# Fitting a nanobody to a DUF1659 protein

A surface that mixes hydrocarbon with amides and charges poses a chemical problem: a binder must cover it closely while compensating any polar group it takes away from water. Our target, a DUF1659 domain-containing protein from Bacillota, presents such a surface across helix, strand and loop. The binder is a 118-residue nanobody. All structures and outcomes here are computed predictions, untested by experiment.

Target sequence: MAMENVKEKLALKLELDGGMVNGKQKILSKTFSQIKTTADDGNLHTAAKTIANLQQKSLLKVQKVETTTLINQ

Starting nanobody, the initial running best: QVQLVESGGGLVQPGGSLRLSCAASGFTSPILLMNWYRQVPGQGLEWVTSIESGGSTDYADSVKGRFTVSRDNPKSTVSLQMNSLKPEDTGVYYCMALTFGYEPSLHWGQGTQVTVSS

In silico complex, binder last:
């Protein structure tokens, strides 16, 4: 049995430390949709790290969000 | 070829305003983030603001409420409206694009001088 999976879409999701606001940690969430489904995980993480560094904020979390259609041949 | 061209710098009095523009051309990879940085005399580069491909904006605390970044996608232009300018805003302002095709890449403009002085 062979599965044929089709990657439909990919998004890069990250959370940055926004500092303390009114005594609570502020979490800045960013989502970059319509990333090429062929994007490499290492390059995605590098892009997230680069965005965080460019905005001079600590990177707290990086996620790849992928939608894949499962097709049984 | 990839180009970012800044314009709109100049000399302005304290309390005045300037509008900078950054025109992007020749890009073949999607631009995820457009940024403004400034080089203050005697200090390193300081992040000023970013605008994401989706339209969300972020600002350094030192410019919040005074600066507004905006984008005109049909013209591939990013603008920085700088109001209530102070002498500490003096510096060379650089536009920078982060692209992501297969890997992240940074592209810098040549900079435009902003001087805030009596």
């Amino acid at each position: 049995m062979a599965m044929e999976n089709v990657k439909e879409k990919l998004a890069l999701k990250l959370e940055l430390d926004g500092g303390m606001v009114n005594g609570k940690q502020k979490i800045l969430s960013k989502t970059f949709s319509q990333i090429k489904t062929t994007a490499d995980d290492g390059n995605l993480h590098t892009a997230a790290k680069t965005i965080a560094n460019l905005q001079q904020k600590s990177l707290l979390k990086v996620q790849k969000v992928e939608t894949t259609t499962l097709i049984n041949q | 070829q990839v180009q970012l061209v800044e314009s709109g710098g100049g000399l302005v009095q304290p309390g005045g305003s300037l509008r900078l523009s950054c025109a992007a051309s020749g890009f073949t990879s999607p631009i995820l983030l457009m940024n403004w940085y400034r080089q203050v005399p005697g200090q390193g580069l300081e992040w000023v603001t970013s605008i994401e491909s989706g339209g969300s904006t972020d600002y350094a605390d030192s410019v919040k409420g005074r600066f507004t970044v905006s984008r005109d996608n049909p013209k591939s232009t990013v603008s920085l409206q700088m109001n209530s300018l102070k002498p500490e805003d003096t510096g060379v302002y650089y536009c920078m694009a982060l692209t992501f095709g297969y890997e992240p890449s940074l592209h810098w403009g040549q900079g435009t001088q902003v001087t805030v002085s009596s």

Numbering is sequential along each chain and follows no antibody scheme. Each design makes one swap in the running best and is compared with it.

## CDR3 and the target's helical face

We begin with L106I in the binder's CDR3 loop, where leucine only grazes target Thr50 and Leu54. With this modification, predicted affinity holds steady. Isoleucine rests more fully on both residues, while binder Asp58 loses its salt bridge to target Lys30. The swap is not kept.

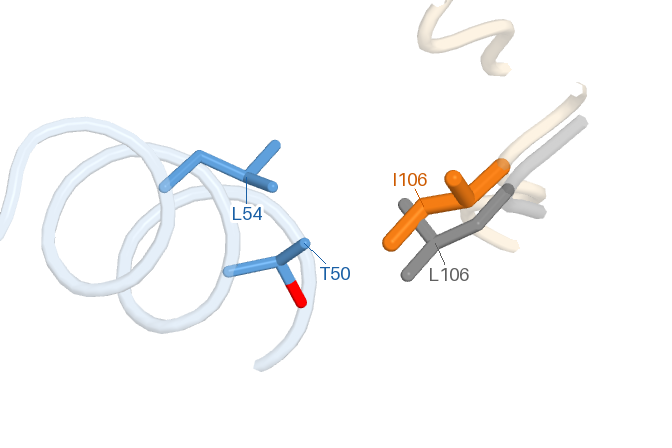
L106I beside target Thr50 and Leu54, with the old side chain gray, the new one orange and target residues blue. The close-ups each come from a single predicted structure, whose polar contacts are dashed; the discussion ignores those that don't recur across predictions.

Y102H replaces a tyrosine whose side chain leans on target Lys36 and whose backbone hydrogen-bonds to target Asn43. This variant is predicted to bind about the same. Histidine gives up the lysine contact but keeps the backbone bond, suggesting that the tyrosine ring adds little.

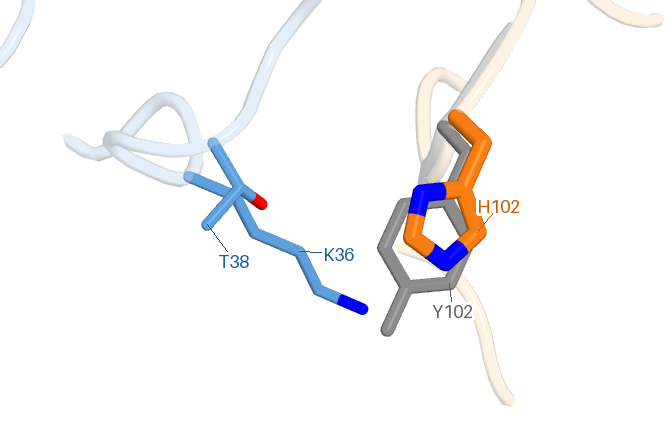
Y102H near target Lys36 and Thr38.

L98N puts an amide in place of a leucine nestled against target Thr50, Ile51 and Leu54. Introducing it sharply decreases predicted affinity. The complex can no longer be modelled reliably, so new contacts are unknown. Asparagine resembles leucine in shape, but this largely nonpolar patch probably cannot replace the hydrogen bonds it makes in water.

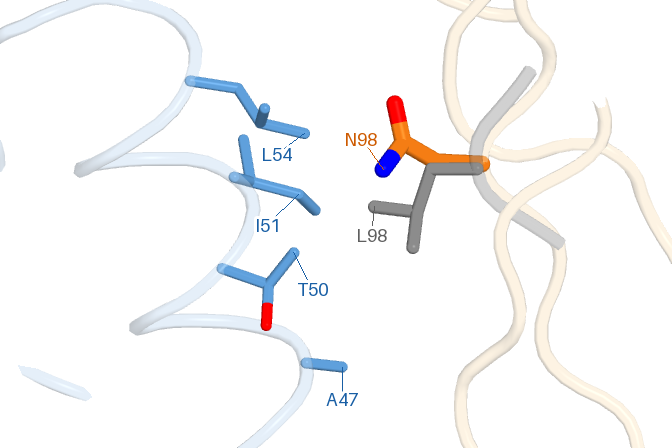
L98N among target Ala47, Thr50, Ile51 and Leu54.

P104R changes a proline that lies against target Asn43, Thr46 and Ala47. The forecast for binding is a large impairment, and no dependable pose emerges. A long, charged arginine may not fit so close to the helix, and losing proline may also loosen the loop.

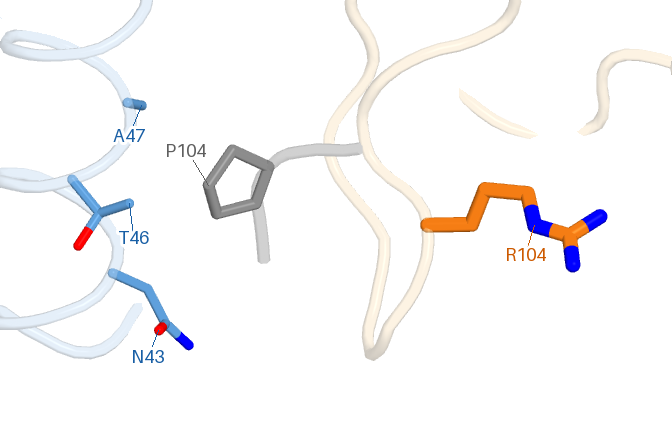
P104R, laid onto the earlier design's pose, beside target Asn43, Thr46 and Ala47.

## CDR2 and the middle of CDR3

In CDR2, D58S removes the aspartate that forms a salt bridge with target Lys30. When modelled, it appears to leave binding unaffected. Serine hydrogen-bonds to the same lysine, so a neutral polar partner seems sufficient.

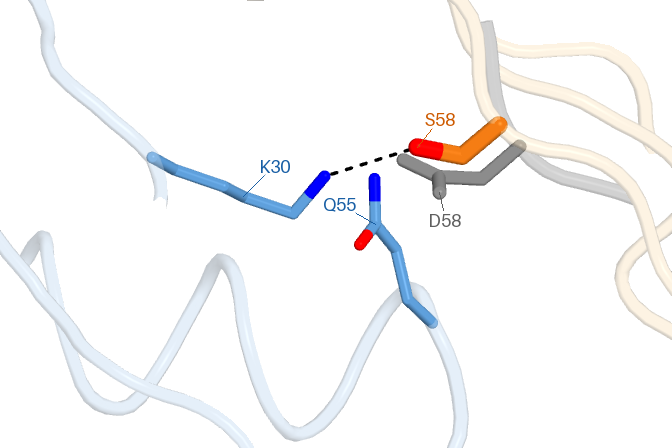
D58S near target Lys30 and Gln55.

F100N takes away a CDR3 ring surrounded by target Ile35, Ala39, Asn43, Leu44 and Ala47. Predicted affinity falls steeply, and the binder's placement becomes uncertain. A small amide would probably leave this mostly hydrophobic pocket underfilled while burying polar atoms in it.

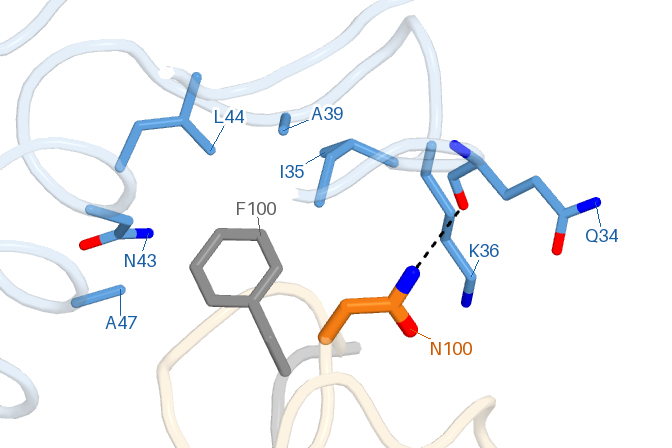
F100N amid target Ile35, Ala39, Asn43, Leu44 and Ala47.

E52M replaces a CDR2 glutamate that lies along target Lys30 and Phe32 and pairs with the lysine's charge. The variant is expected to bind about as well as the running best. Methionine still touches both residues, without the salt bridge. Exposed ion pairs often yield little because water competes for both partners, which may be the case here.

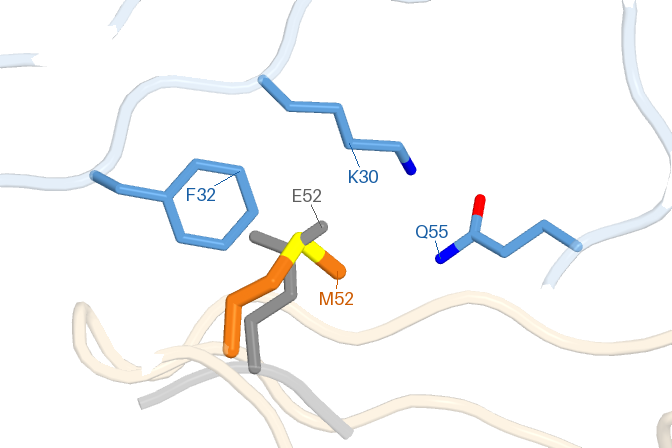
E52M near target Lys30, Phe32 and Gln55.

Next door, S53G removes a serine side chain that just brushes target Phe32. Introducing it leaves predicted affinity essentially unchanged. Glycine makes no lasting contact, while binder Ser50 now presses against target Gln55. The original touch was probably too light to matter.

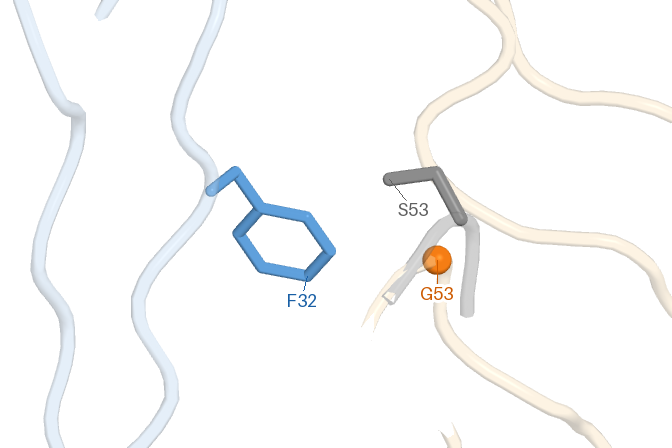
S53G beside target Phe32.

Back in CDR3, E103S shortens a glutamate resting on target Asn43. The prediction for binding is a probable wash. Serine reaches the same asparagine, so neither length nor charge seems necessary.

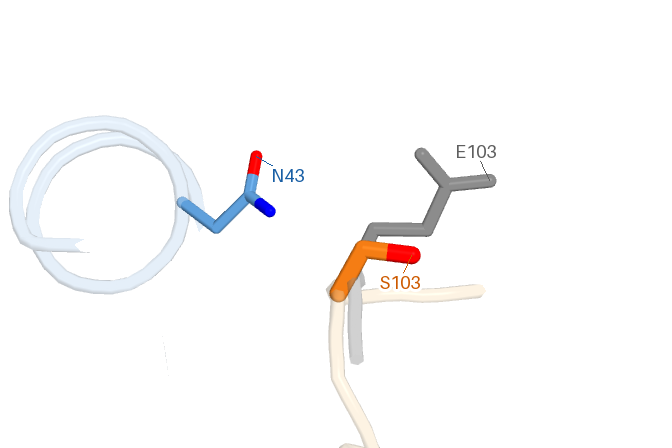
E103S beside target Asn43.

## CDR3 and CDR1 along the helix and adjoining loop

P104F sets an aromatic ring where proline meets target Asn43, Thr46 and Ala47. In the model it appears to impair binding, and the pose is unreliable. Since arginine also scores as a loss here, charge alone is an unlikely explanation. Both replacements are bigger than proline and lack its backbone constraint, and these designs cannot separate the two effects.

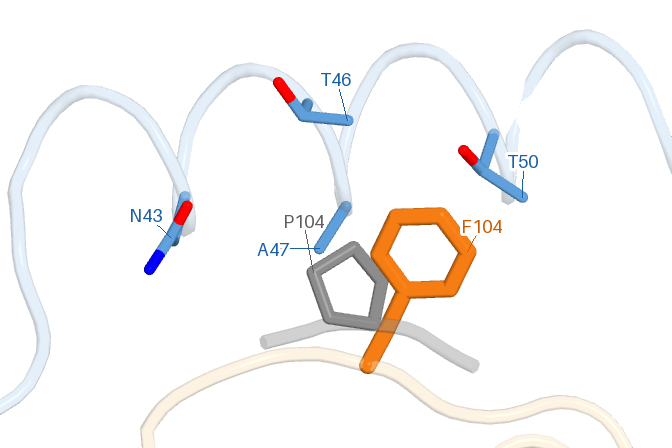
P104F near target Asn43, Thr46, Ala47 and Thr50.

In CDR1, L32Y enlarges a leucine that sits against target Phe32 and Ile35. With this change, predicted affinity falls, and no trustworthy arrangement of the complex results. Tyrosine's rigid ring and hydroxyl may suit this nonpolar spot less well than a smaller aliphatic group.

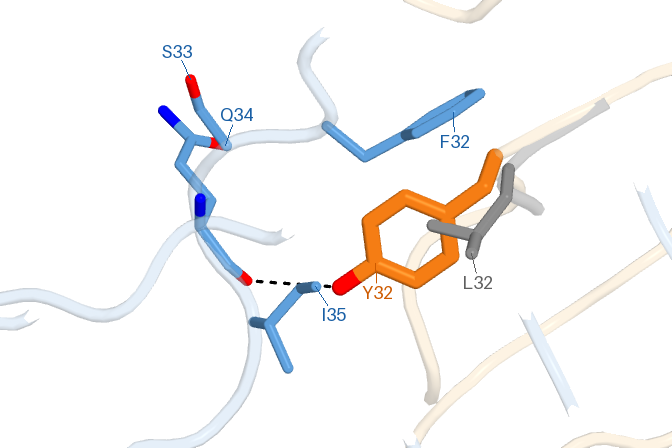
L32Y near target Phe32, Ser33, Gln34 and Ile35.

G101S adds a side chain to a CDR3 glycine that hardly reaches target Lys36. This variant is predicted to bind about the same. Serine's contact is equally faint, so the loop seems to tolerate a small addition without profiting from it.

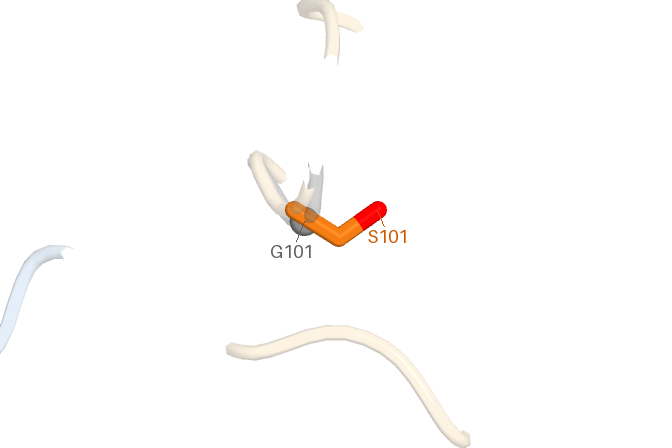
G101S, with no target residue close enough to be drawn.

Y102S removes the ring that leans on target Lys36, at the position whose backbone bonds to target Asn43. Introducing it leaves computed affinity about where it was. As with histidine, the lysine contact goes and the backbone bond stays. That bond appears indifferent to which of these side chains is attached.

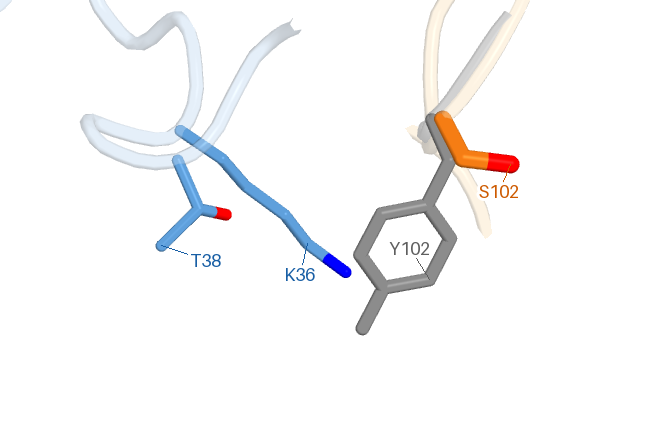
Y102S near target Lys36 and Thr38.

L98T places a shorter, branched residue where leucine covers target Thr50, Ile51 and Leu54. The forecast is a probable impairment, with no pose firm enough to interpret. Threonine offers a methyl group, but likely has too little reach and too much polarity for this patch.

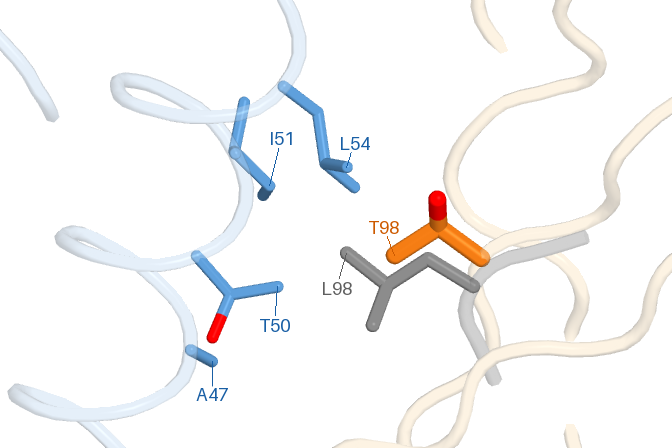
L98T among target Ala47, Thr50, Ile51 and Leu54.

L98Q gives the same leucine's place on the helix to a longer amide. Modelled binding appears severely impaired, and the placement is again uncertain. Asparagine, threonine and glutamine differ in length but are all polar, which points to a need for hydrocarbon here.

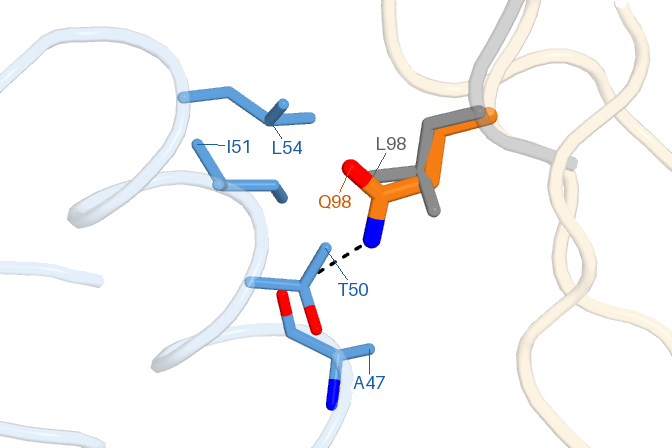
L98Q among target Ala47, Thr50, Ile51 and Leu54.

## Around target Gln34 and Leu54

P30I changes a CDR1 proline that has no persistent contact with the target. With this swap, predicted affinity rises. Isoleucine settles against target Gln34, plausibly extending the interface over the hydrocarbon part of that residue, though a freer loop backbone could also help. This design becomes the running best.

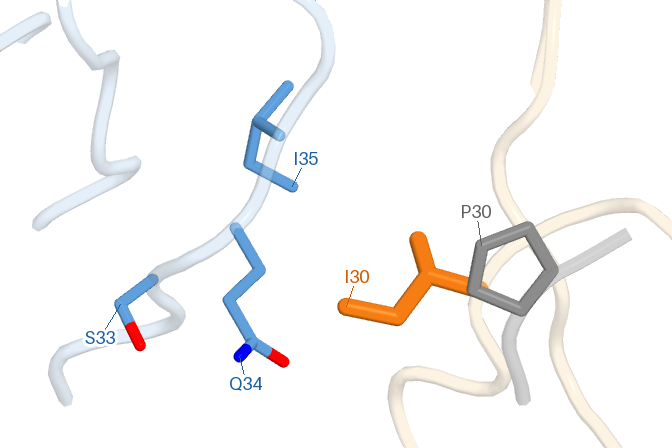
P30I near target Ser33, Gln34 and Ile35.

On that background, F100W enlarges the ring held among target Ile35, Ala39, Asn43, Leu44 and Ala47. The variant is predicted to bind far worse, and yields no credible pose. Tryptophan is probably too bulky. Together with the asparagine result, this suggests a pocket that selects for size as well as nonpolar character, so Phe100 stays.

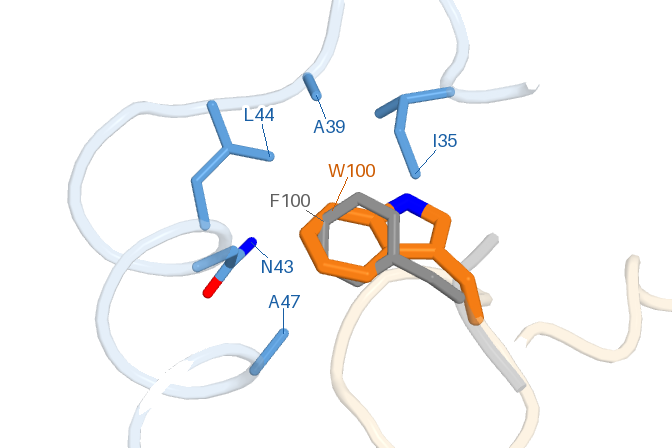
F100W amid target Ile35, Ala39, Asn43, Leu44 and Ala47.

L106I now joins Ile30, again replacing a leucine that skims target Thr50 and Leu54. Introducing it increases predicted affinity, and the swap is carried forward. Isoleucine itself only grazes Thr50. Elsewhere, binder Glu52 gains a hydrogen bond to target Gln55, and binder Asp58 loses its bridge to target Lys30. These contacts do not clearly explain why a previously neutral swap helps; its effect may depend on the background.

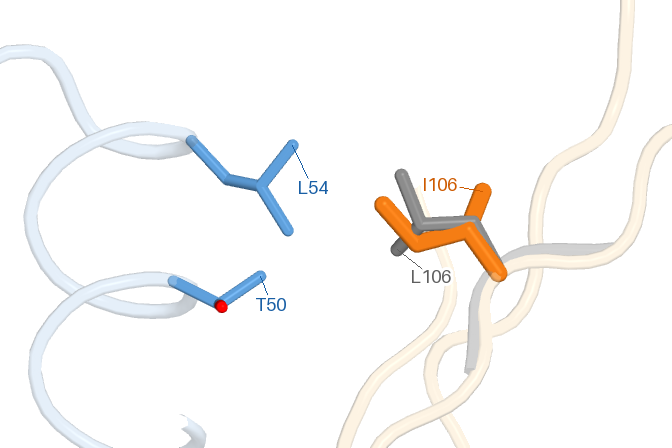
L106I beside target Thr50 and Leu54.

N35L replaces a CDR1 asparagine that only just reaches target Leu54. The forecast for binding is a probable improvement, and the swap is kept. The new leucine fits against Leu54, likely a better partner for it than an amide. Binder Leu33 and Trp47 gain contact with target Gln55, and binder Tyr37 regains a hydrogen bond to the Leu54 backbone, while the Glu52 bond to Gln55 disappears.

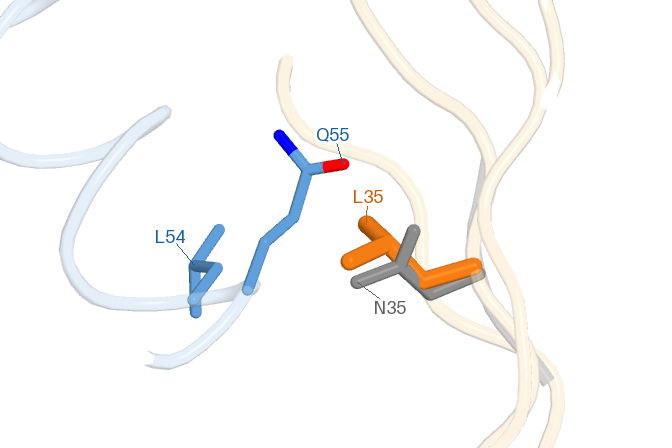
N35L near target Leu54 and Gln55.

## What this target wants

The best design overall carries P30I, L106I and N35L. It is predicted to bind far better than the starting nanobody, and its interface is modelled with confidence.

Final sequence: QVQLVESGGGLVQPGGSLRLSCAASGFTSIILLMLWYRQVPGQGLEWVTSIESGGSTDYADSVKGRFTVSRDNPKSTVSLQMNSLKPEDTGVYYCMALTFGYEPSIHWGQGTQVTVSS

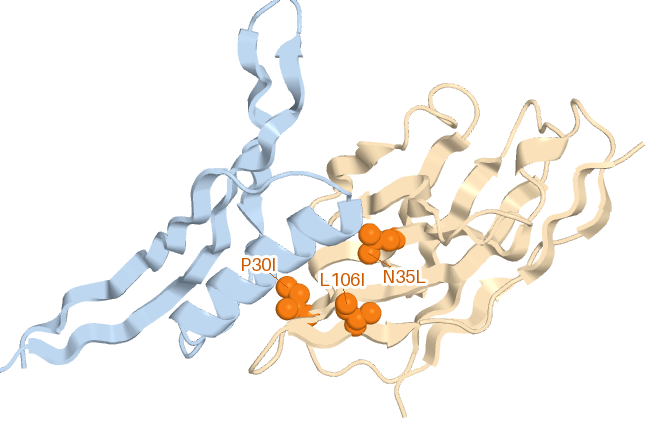
The final complex, with the target pale blue, the binder pale orange and the side chains that differ from the start as orange spheres.

The predictions favor closely fitted nonpolar side chains. Binder position 100 needs a ring of phenylalanine's size for the pocket around target Ile35, Leu44 and Ala47. Position 98 prefers leucine over target Thr50, Ile51 and Leu54, position 104 a compact proline against the helix, and position 32 leucine beside target Phe32. Around this core, binder Leu35 and Ile106 join Met96 on target Leu54, and binder Ile30 reaches target Gln34.

Hydrogen bonds also persist in the final model, from binder Tyr37 to the target Leu54 backbone, binder Ser50 to target Gln55, and the binder Tyr102 backbone to target Asn43, though no swap directly tests their worth. Binder positions 52, 53, 58 and 101 to 103 tolerate the swaps tried, and neither salt bridge to target Lys30 seems essential on its own.

The predictions argue against polar side chains at binder positions 98 and 100, and against bulkier ones at 32, 100 and 104. They favor adding moderate aliphatic bulk where contact is thin, while leaving the snug core as it is.